Substitutions in a minibinder against Trm112

The target is the multifunctional methyltransferase subunit Trm112.

Target sequence: MKLLSLNFLTCAAKACKVSAASFPLHPKDAELVEDDIEVNPQLLLNVLPRLDWAALRTNATELGFPELPAEPPSAEQLQGDEKMLKDLHHLLMETQIMEGKLVCGNCGHEYAIREGIANFLLPSHLV

Starting binder sequence: LEKLLKNLKTYIRDYLMFEEALEEVEKQPDGSDDDPAYRRLREGREILREMIEEEIKLIEEALQ

Here is the predicted structure of the unmutated complex.
Amino acid sequence: MKLLSLNFLTCAAKACKVSAASFPLHPKDAELVEDDIEVNPQLLLNVLPRLDWAALRTNATELGFPELPAEPPSAEQLQGDEKMLKDLHHLLMETQIMEGKLVCGNCGHEYAIREGIANFLLPSHLV
Amino acid sequence: LEKLLKNLKTYIRDYLMFEEALEEVEKQPDGSDDDPAYRRLREGREILREMIEEEIKLIEEALQ
């Protein structure tokens, strides 16, 4: 799955719905693949305000990427800084987790990732 | 062209992952539109839908 998609995944367990620790999910034993995707600046500008930036910083650091700025860039900053645009494109669009686990910070449940697909099927006693 | 089709495949994969996650959340007896998990999953699905549409446009342009 794309790193972009991780920013929108939350623990599906019933007990975790009201817990702040259920988001973001935390990658463990992650195997990353990097795609070659042509930069689409308009797409990044559209997506940027819809991200949880703090969660993205947390996940990026956990995966070994350079620390992101404490605050998200403005649209103007992103349009004026080619390096920042390319770095965000690389992180969000070109980075995939192909194997590993996503771990809930509240309940500790491990969602397996196989062939780029996170498995959100839960045992019936957790739903 | 081939690269654009590969990209489209990855976007559809992630879109379908969000659809399955939404189905799991909807199985819960007290599903609510106010649930942050539900809202996050819907937003992720919508972004991937938009990315799919854009990739289709790029493919159409490449075929002209």

All structures and binding effects described here are computed, and none has been measured.

Trial 1. Taken together, D30E in the binder's loop and P36I and A37L in its second helix appear binding-neutral in the prediction. Leu37 rests against target Thr10 as alanine did, and neither Glu30 nor Ile36 finds a lasting partner. The larger side chains add no contacts of their own, and the starting sequence remains the working design.

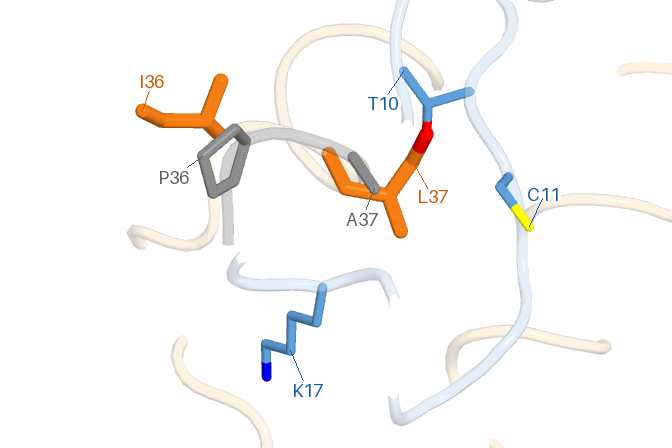
Binder substitutions A37L and P36I near target Thr10, Cys11 and Lys17, with old side chains in gray, new ones in orange and target residues in blue. Only one of the repeated predictions is pictured each time, with dashes for its possible hydrogen bonds; the text follows the consensus of the predictions, so the two can differ.

Trial 2. There is reason to expect that R13Q, in the first helix, makes binding neither stronger nor weaker. Arg13 hydrogen-bonds to target Gln96 and the Gly116 backbone and lies against Gly116 and Ile117, whereas glutamine only grazes Ile117. The arginine's bonds seem to add little, although it stays in place.

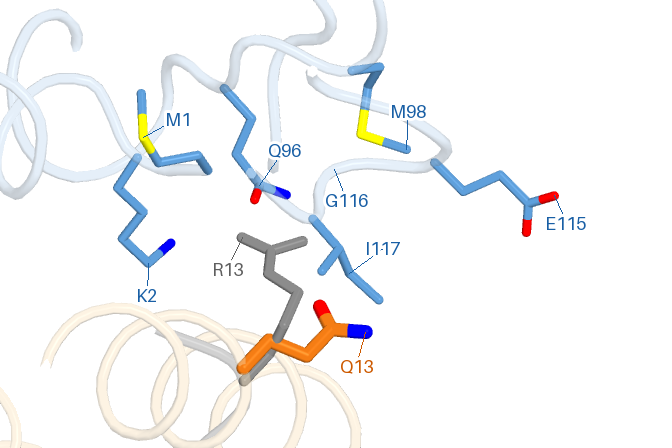
R13Q with target Gln96, Gly116 and Ile117.

Trial 3. The binder bearing M17I, in the first helix, is predicted to bind better than the working design. Isoleucine keeps methionine's contacts with target Met1, Leu9, Ala118 and Phe120 and adds Ile117. A branched, less flexible side chain may fit this hydrophobic patch more snugly. Binder Glu20 also gains a hydrogen bond to the target Phe120 backbone, while binder Asp35 loses its salt bridge to target Lys17. M17I is carried forward.

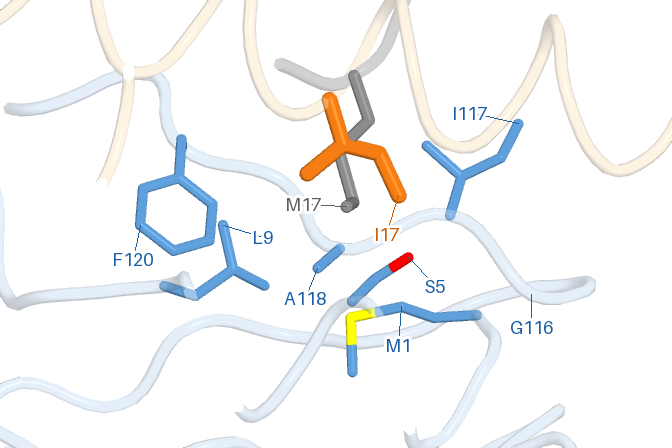
M17I among target Met1, Leu9, Ile117, Ala118 and Phe120.

Trial 4. The computed effect of R13D on binding is about nil. Aspartate touches target Ile117 but forms neither of arginine's hydrogen bonds. Since both glutamine and a reversed charge are tolerated, binder position 13 probably contributes little through its charge. The substitution is not kept.

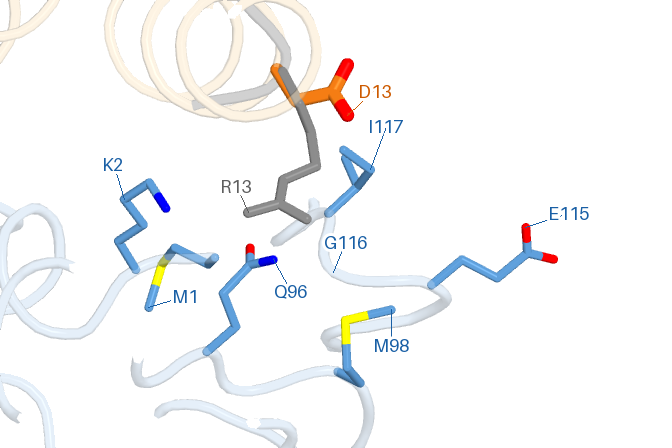
R13D beside target Gln96, Gly116 and Ile117.

Trial 5. According to the model, E20M in the first helix likely has no effect on binding. Glu20 lies against target Phe120 and Leu121 and hydrogen-bonds to their backbone. Methionine gives up those bonds but touches both residues and Asn119, so nonpolar contact may make up for the loss. Glu20 stays.

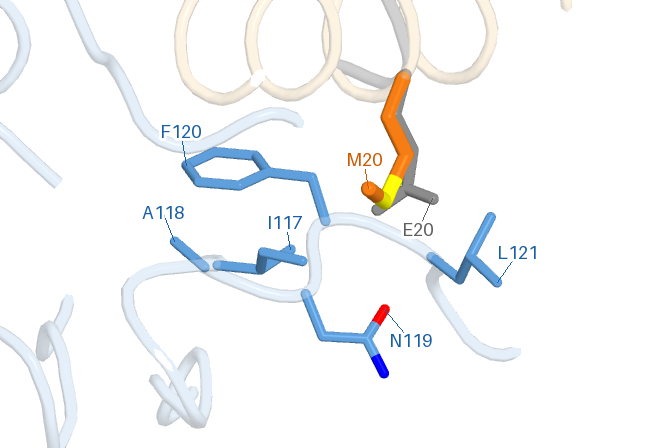
E20M next to target Asn119, Phe120 and Leu121.

Trial 6. With D14Y in the first helix, the binder is predicted to hold the target far less firmly. Asp14 sits against target Met1 and Ser5 and hydrogen-bonds to Ser5 and the Lys2 backbone. Tyrosine keeps no stable contact, the binder shifts, and its salt bridges to target Asp35 and Asp36 disappear. The ring is probably too bulky for a site suited to a small hydrogen-bond acceptor, and it is rejected.

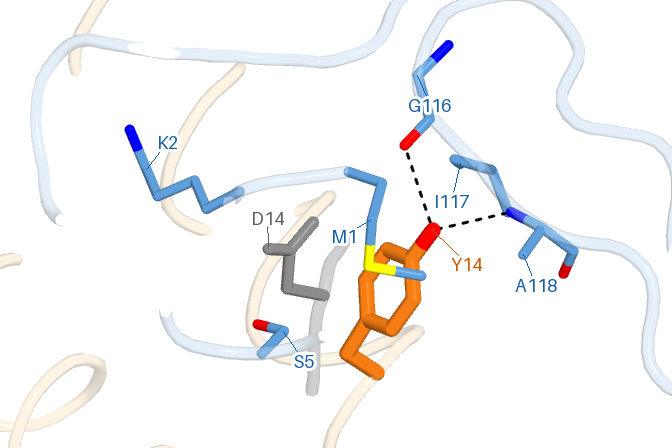
D14Y near target Met1, Lys2 and Ser5.

Trial 7. As a set, Y11L in the first helix and R40I and L41A in the second appear to disfavor binding in the model. Leu11 still meets target Lys2 but loses Met93. Arg40 had hydrogen-bonded to target Asn7 and the Arg50 backbone and touched Phe8, Thr10 and Phe23, of which isoleucine retains only Phe8. Ala41 no longer reaches target Leu9. Lost packing and hydrogen bonds plausibly explain the decline, but no one substitution can be blamed, and none is kept.

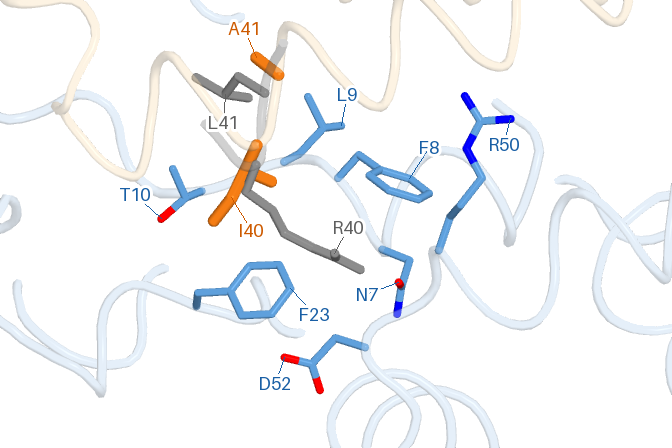
R40I and L41A facing target Asn7, Phe8, Leu9, Thr10 and Phe23.

Trial 8. D14Q is expected to make binding weaker. Glutamine preserves the hydrogen bonds to target Ser5 and the Lys2 backbone and adds one to Gln96, while binder Arg13 loses its own bond to Gln96. The contacts alone do not explain the decline. Together with the tyrosine result, it suggests that aspartate's short reach, its negative charge or both matter here, and Asp14 is retained.

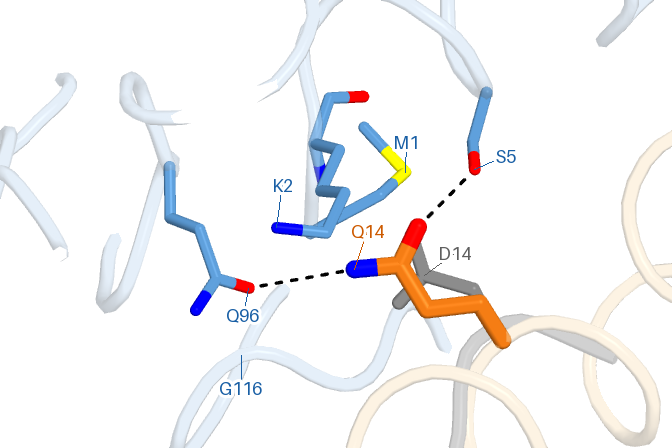
D14Q with target Met1, Lys2, Ser5 and Gln96.

Trial 9. The binder bearing K3N and D14M in the first helix and E50F in the second is predicted to bind far worse than the working design. Asn3 replaces a salt bridge to target Asp36 with a bond to its backbone. Met14 touches only target Lys2 and has none of aspartate's hydrogen bonds. Phe50 lies against target Leu43 and Asn46, giving up a hydrogen bond to Asn46 and a salt bridge to Arg50. The earlier results at position 14 make D14M a likely contributor, though it is not isolated. All three are dropped.

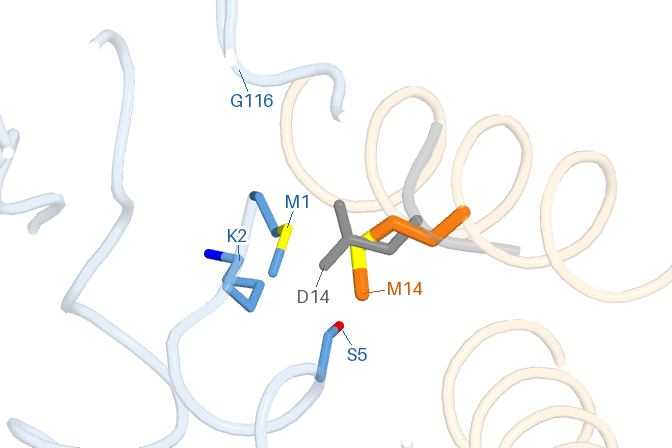
D14M beside target Met1, Lys2 and Ser5.

Trial 10. The computed effect of E20Q, A21P and V25I, all in the first helix, is unfavorable. Gln20 keeps only a contact with target Leu121, Pro21 touches Phe120 as alanine did, and Ile25 loses valine's contact with Ala12. Binder Glu24 also lets go of target Leu121 and Leu122. Proline lacks the backbone hydrogen that a helix needs and may distort this stretch, but its effect cannot be separated from the others. The set is discarded.

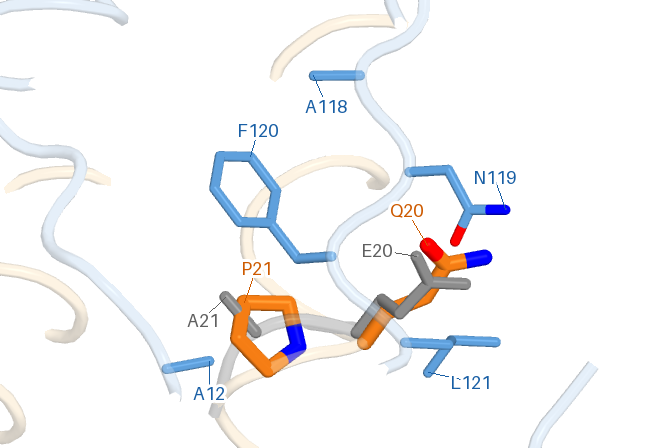
E20Q and A21P near target Ala12, Phe120 and Leu121.

Trial 11. From what the model says, Y11E likely leaves binding unchanged. Tyr11 lies against target Lys2 and Met93, while glutamate only brushes Lys2. Binder Asn7 and Met51 pick up contacts with that lysine, which may compensate. The aromatic ring appears dispensable, but the working design keeps it.

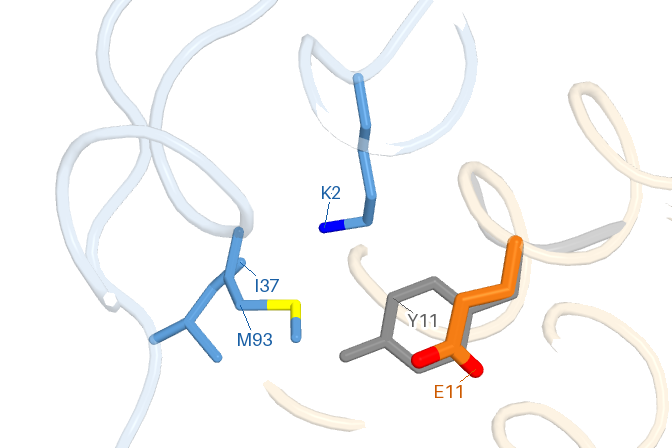
Y11E with target Lys2, Ile37 and Met93.

Trial 12. With E50D, the binder is expected to hold the target about as firmly. The shorter side chain loses the hydrogen bond to target Asn46 and the salt bridge to Arg50. Binder Glu46, one helical turn away, now pairs with that arginine, so a neighboring acid seems able to take over. E50D is not adopted.

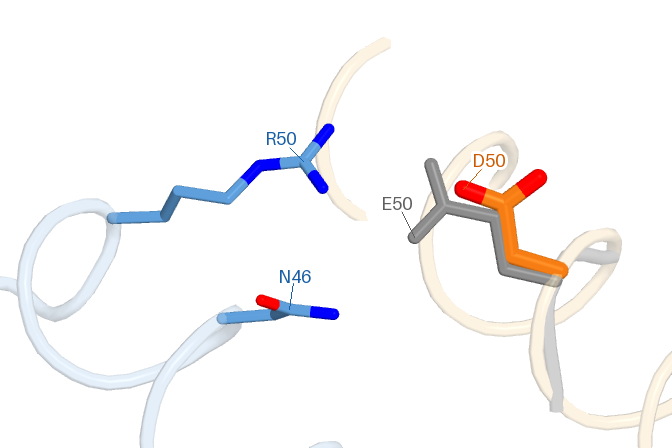
E50D opposite target Asn46 and Arg50.

Trial 13. Taken on its own, L48Q in the second helix appears binding-neutral in the prediction. Leucine hardly reaches target Ser5, whereas glutamine hydrogen-bonds to both Lys2 and Ser5. The new bonds may only repay the cost of taking these polar groups out of water. Leu48 stays.

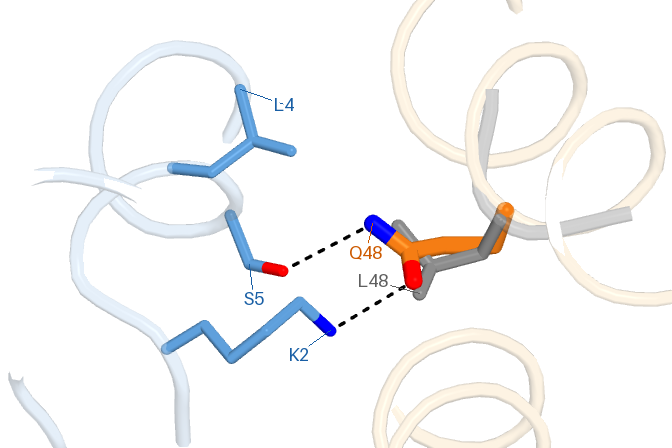
L48Q near target Lys2, Leu4 and Ser5.

Trial 14. There is reason to expect that R40K, E43A and G44Q, all in the second helix, make binding much weaker. Lys40 still touches target Phe8 and Phe23 but loses Thr10 and arginine's hydrogen bonds. Ala43 keeps target Phe8 and loses the salt bridge to Arg50. Gln44 bonds to target Ser5 and presses on Ser5 and Phe8, where glycine made almost no contact. Crowding at position 44 and the lost polar contacts are both possible causes, and the set is rejected.

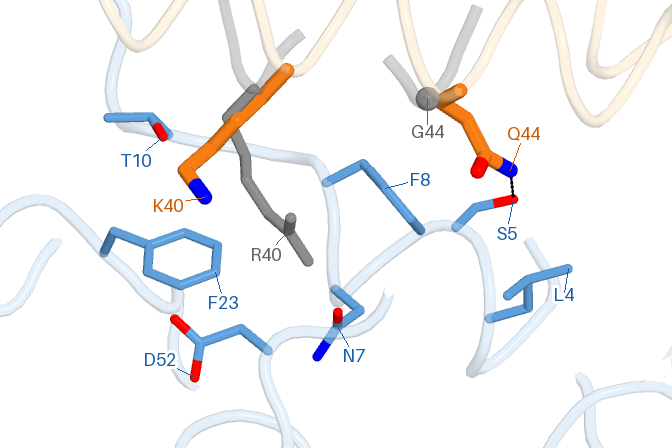
R40K and G44Q facing target Ser5, Asn7, Phe8, Thr10 and Phe23.

Trial 15. The binder bearing E24Y, late in the first helix, is predicted to bind worse than the working design. Tyrosine keeps the hydrogen bond to the target Leu122 backbone but trades contact with Leu121 for Leu122 and Val127. Binder Val25 and Gln28 lose their contacts with target Ala12 and Val127, respectively, which suggests that the ring displaces its neighbors. Glu24 is retained.

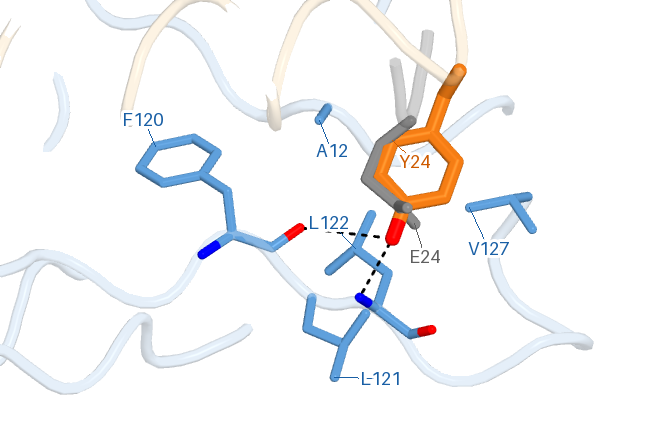
E24Y beside target Ala12, Leu121, Leu122 and Val127.

Trial 16. The computed effect of M51L, in the second helix, is negligible. Methionine spans target Leu4, Leu43 and Met93, while the shorter leucine reaches only Leu43. Partial hydrophobic coverage of this patch seems sufficient, and the working design is unchanged.

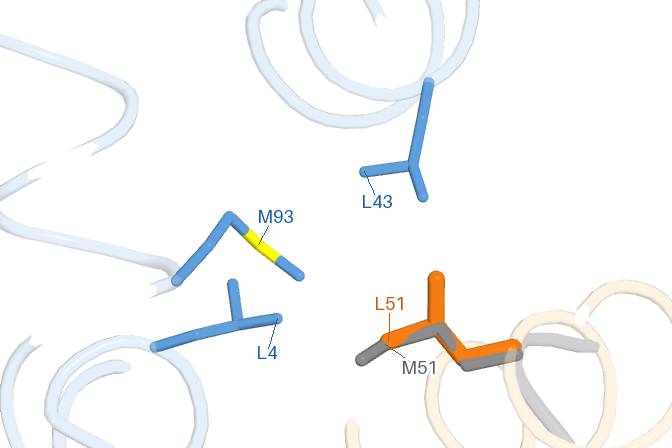
M51L with target Leu4, Leu43 and Met93.

Trial 17. In the model, E20M combined with D35Q in the loop and E43W in the second helix likely has no effect on binding. Met20 touches only target Leu121, and Gln35 is as marginal to target Lys17 as aspartate was. Trp43 gives up the salt bridge to target Arg50 but lies against Arg50 and Phe8, where its broad ring may offset the lost charge pair. None is carried forward.

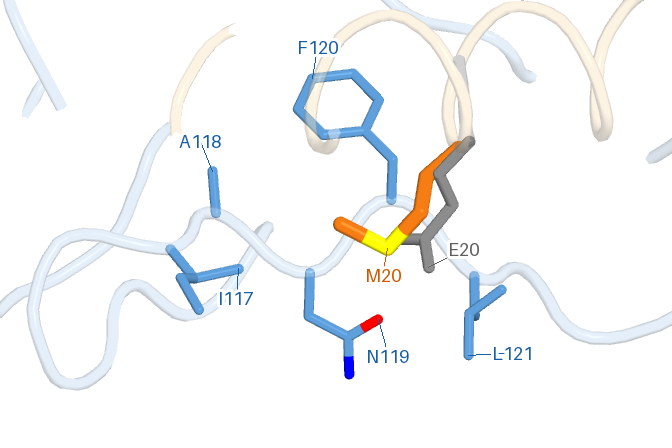
E20M near target Asn119, Phe120 and Leu121.

Trial 18. With K3E, at the start of the first helix, the binder is predicted to hold the target just as firmly. The salt bridge to target Asp36 gives way to a hydrogen bond with the Glu38 backbone, close to that residue's like charge. Tolerance of this reversal suggests that the original ion pair is worth little. Lys3 stays.

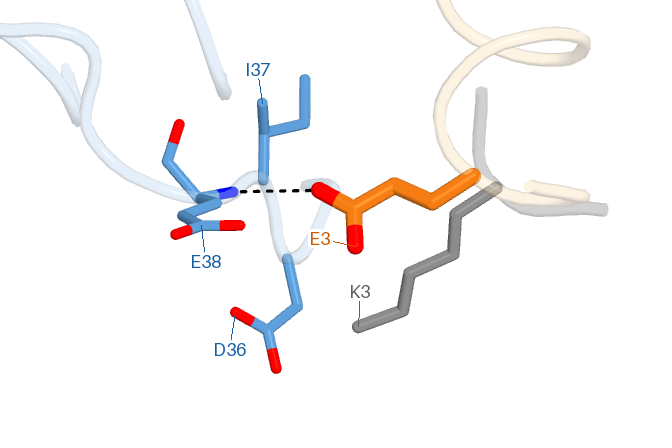
K3E next to target Asp36, Ile37 and Glu38.

Trial 19. Taken together, Q28H and D33E in the loop and E60R in the second helix appear to favor binding in the prediction. His28 keeps glutamine's hydrogen bond to the target Ala12 backbone and its contacts with Lys14 and Val127, and adds a bond to the Lys14 backbone. Positions 33 and 60 have no lasting target contact before or after. Binder Arg40 exchanges its bonds to target Asn7 for a salt bridge with Asp52. His28 offers the most direct explanation, but it is not tested alone. All three are carried forward.

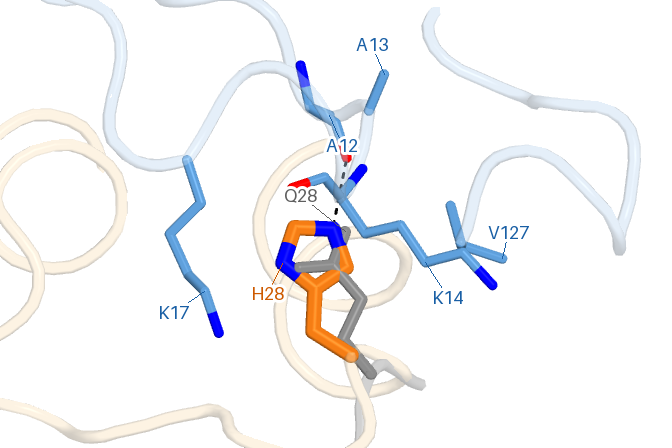
Q28H with target Ala12, Lys14, Lys17 and Val127.

The best design overall combines M17I, Q28H, D33E and E60R. It is predicted to bind far better than the starting binder, and its interface is modelled with confidence.

Final binder sequence: LEKLLKNLKTYIRDYLIFEEALEEVEKHPDGSEDDPAYRRLREGREILREMIEEEIKLIREALQ

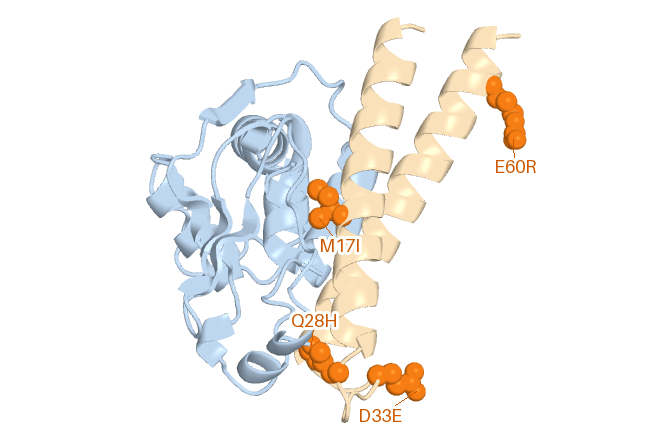
The final complex, with the target in pale blue, the binder in pale orange and side chains that differ from the start as orange spheres.

The predictions favor a first helix anchored by two side chains. Position 14 does best with aspartate, which bonds to target Ser5 and the Lys2 backbone, and every longer replacement tried belongs to a design with weaker predicted binding. Position 17 prefers isoleucine to methionine in the hydrophobic patch of target Met1, Leu9, Ile117, Ala118 and Phe120. Binder Phe18 and Ala21 extend this nonpolar surface, though Phe18 is never varied.

On less direct evidence, the predictions favor histidine at binder position 28, bonding to the backbone of target Ala12 and Lys14. They also favor keeping Arg40, Leu41 and Gly44 on the face of the second helix that meets target Phe8, Leu9, Thr10 and Phe23. Binder positions 3, 11, 13, 20, 48, 50 and 51 each accept a single substitution with little predicted change, so a visible salt bridge or an added hydrogen bond is a poor guide to benefit. The changes to avoid are tyrosine at 14 or 24 and glutamine at 14. Methionine at 14, proline at 21 and a large side chain at 44 are also suspect, although each is seen only alongside other substitutions.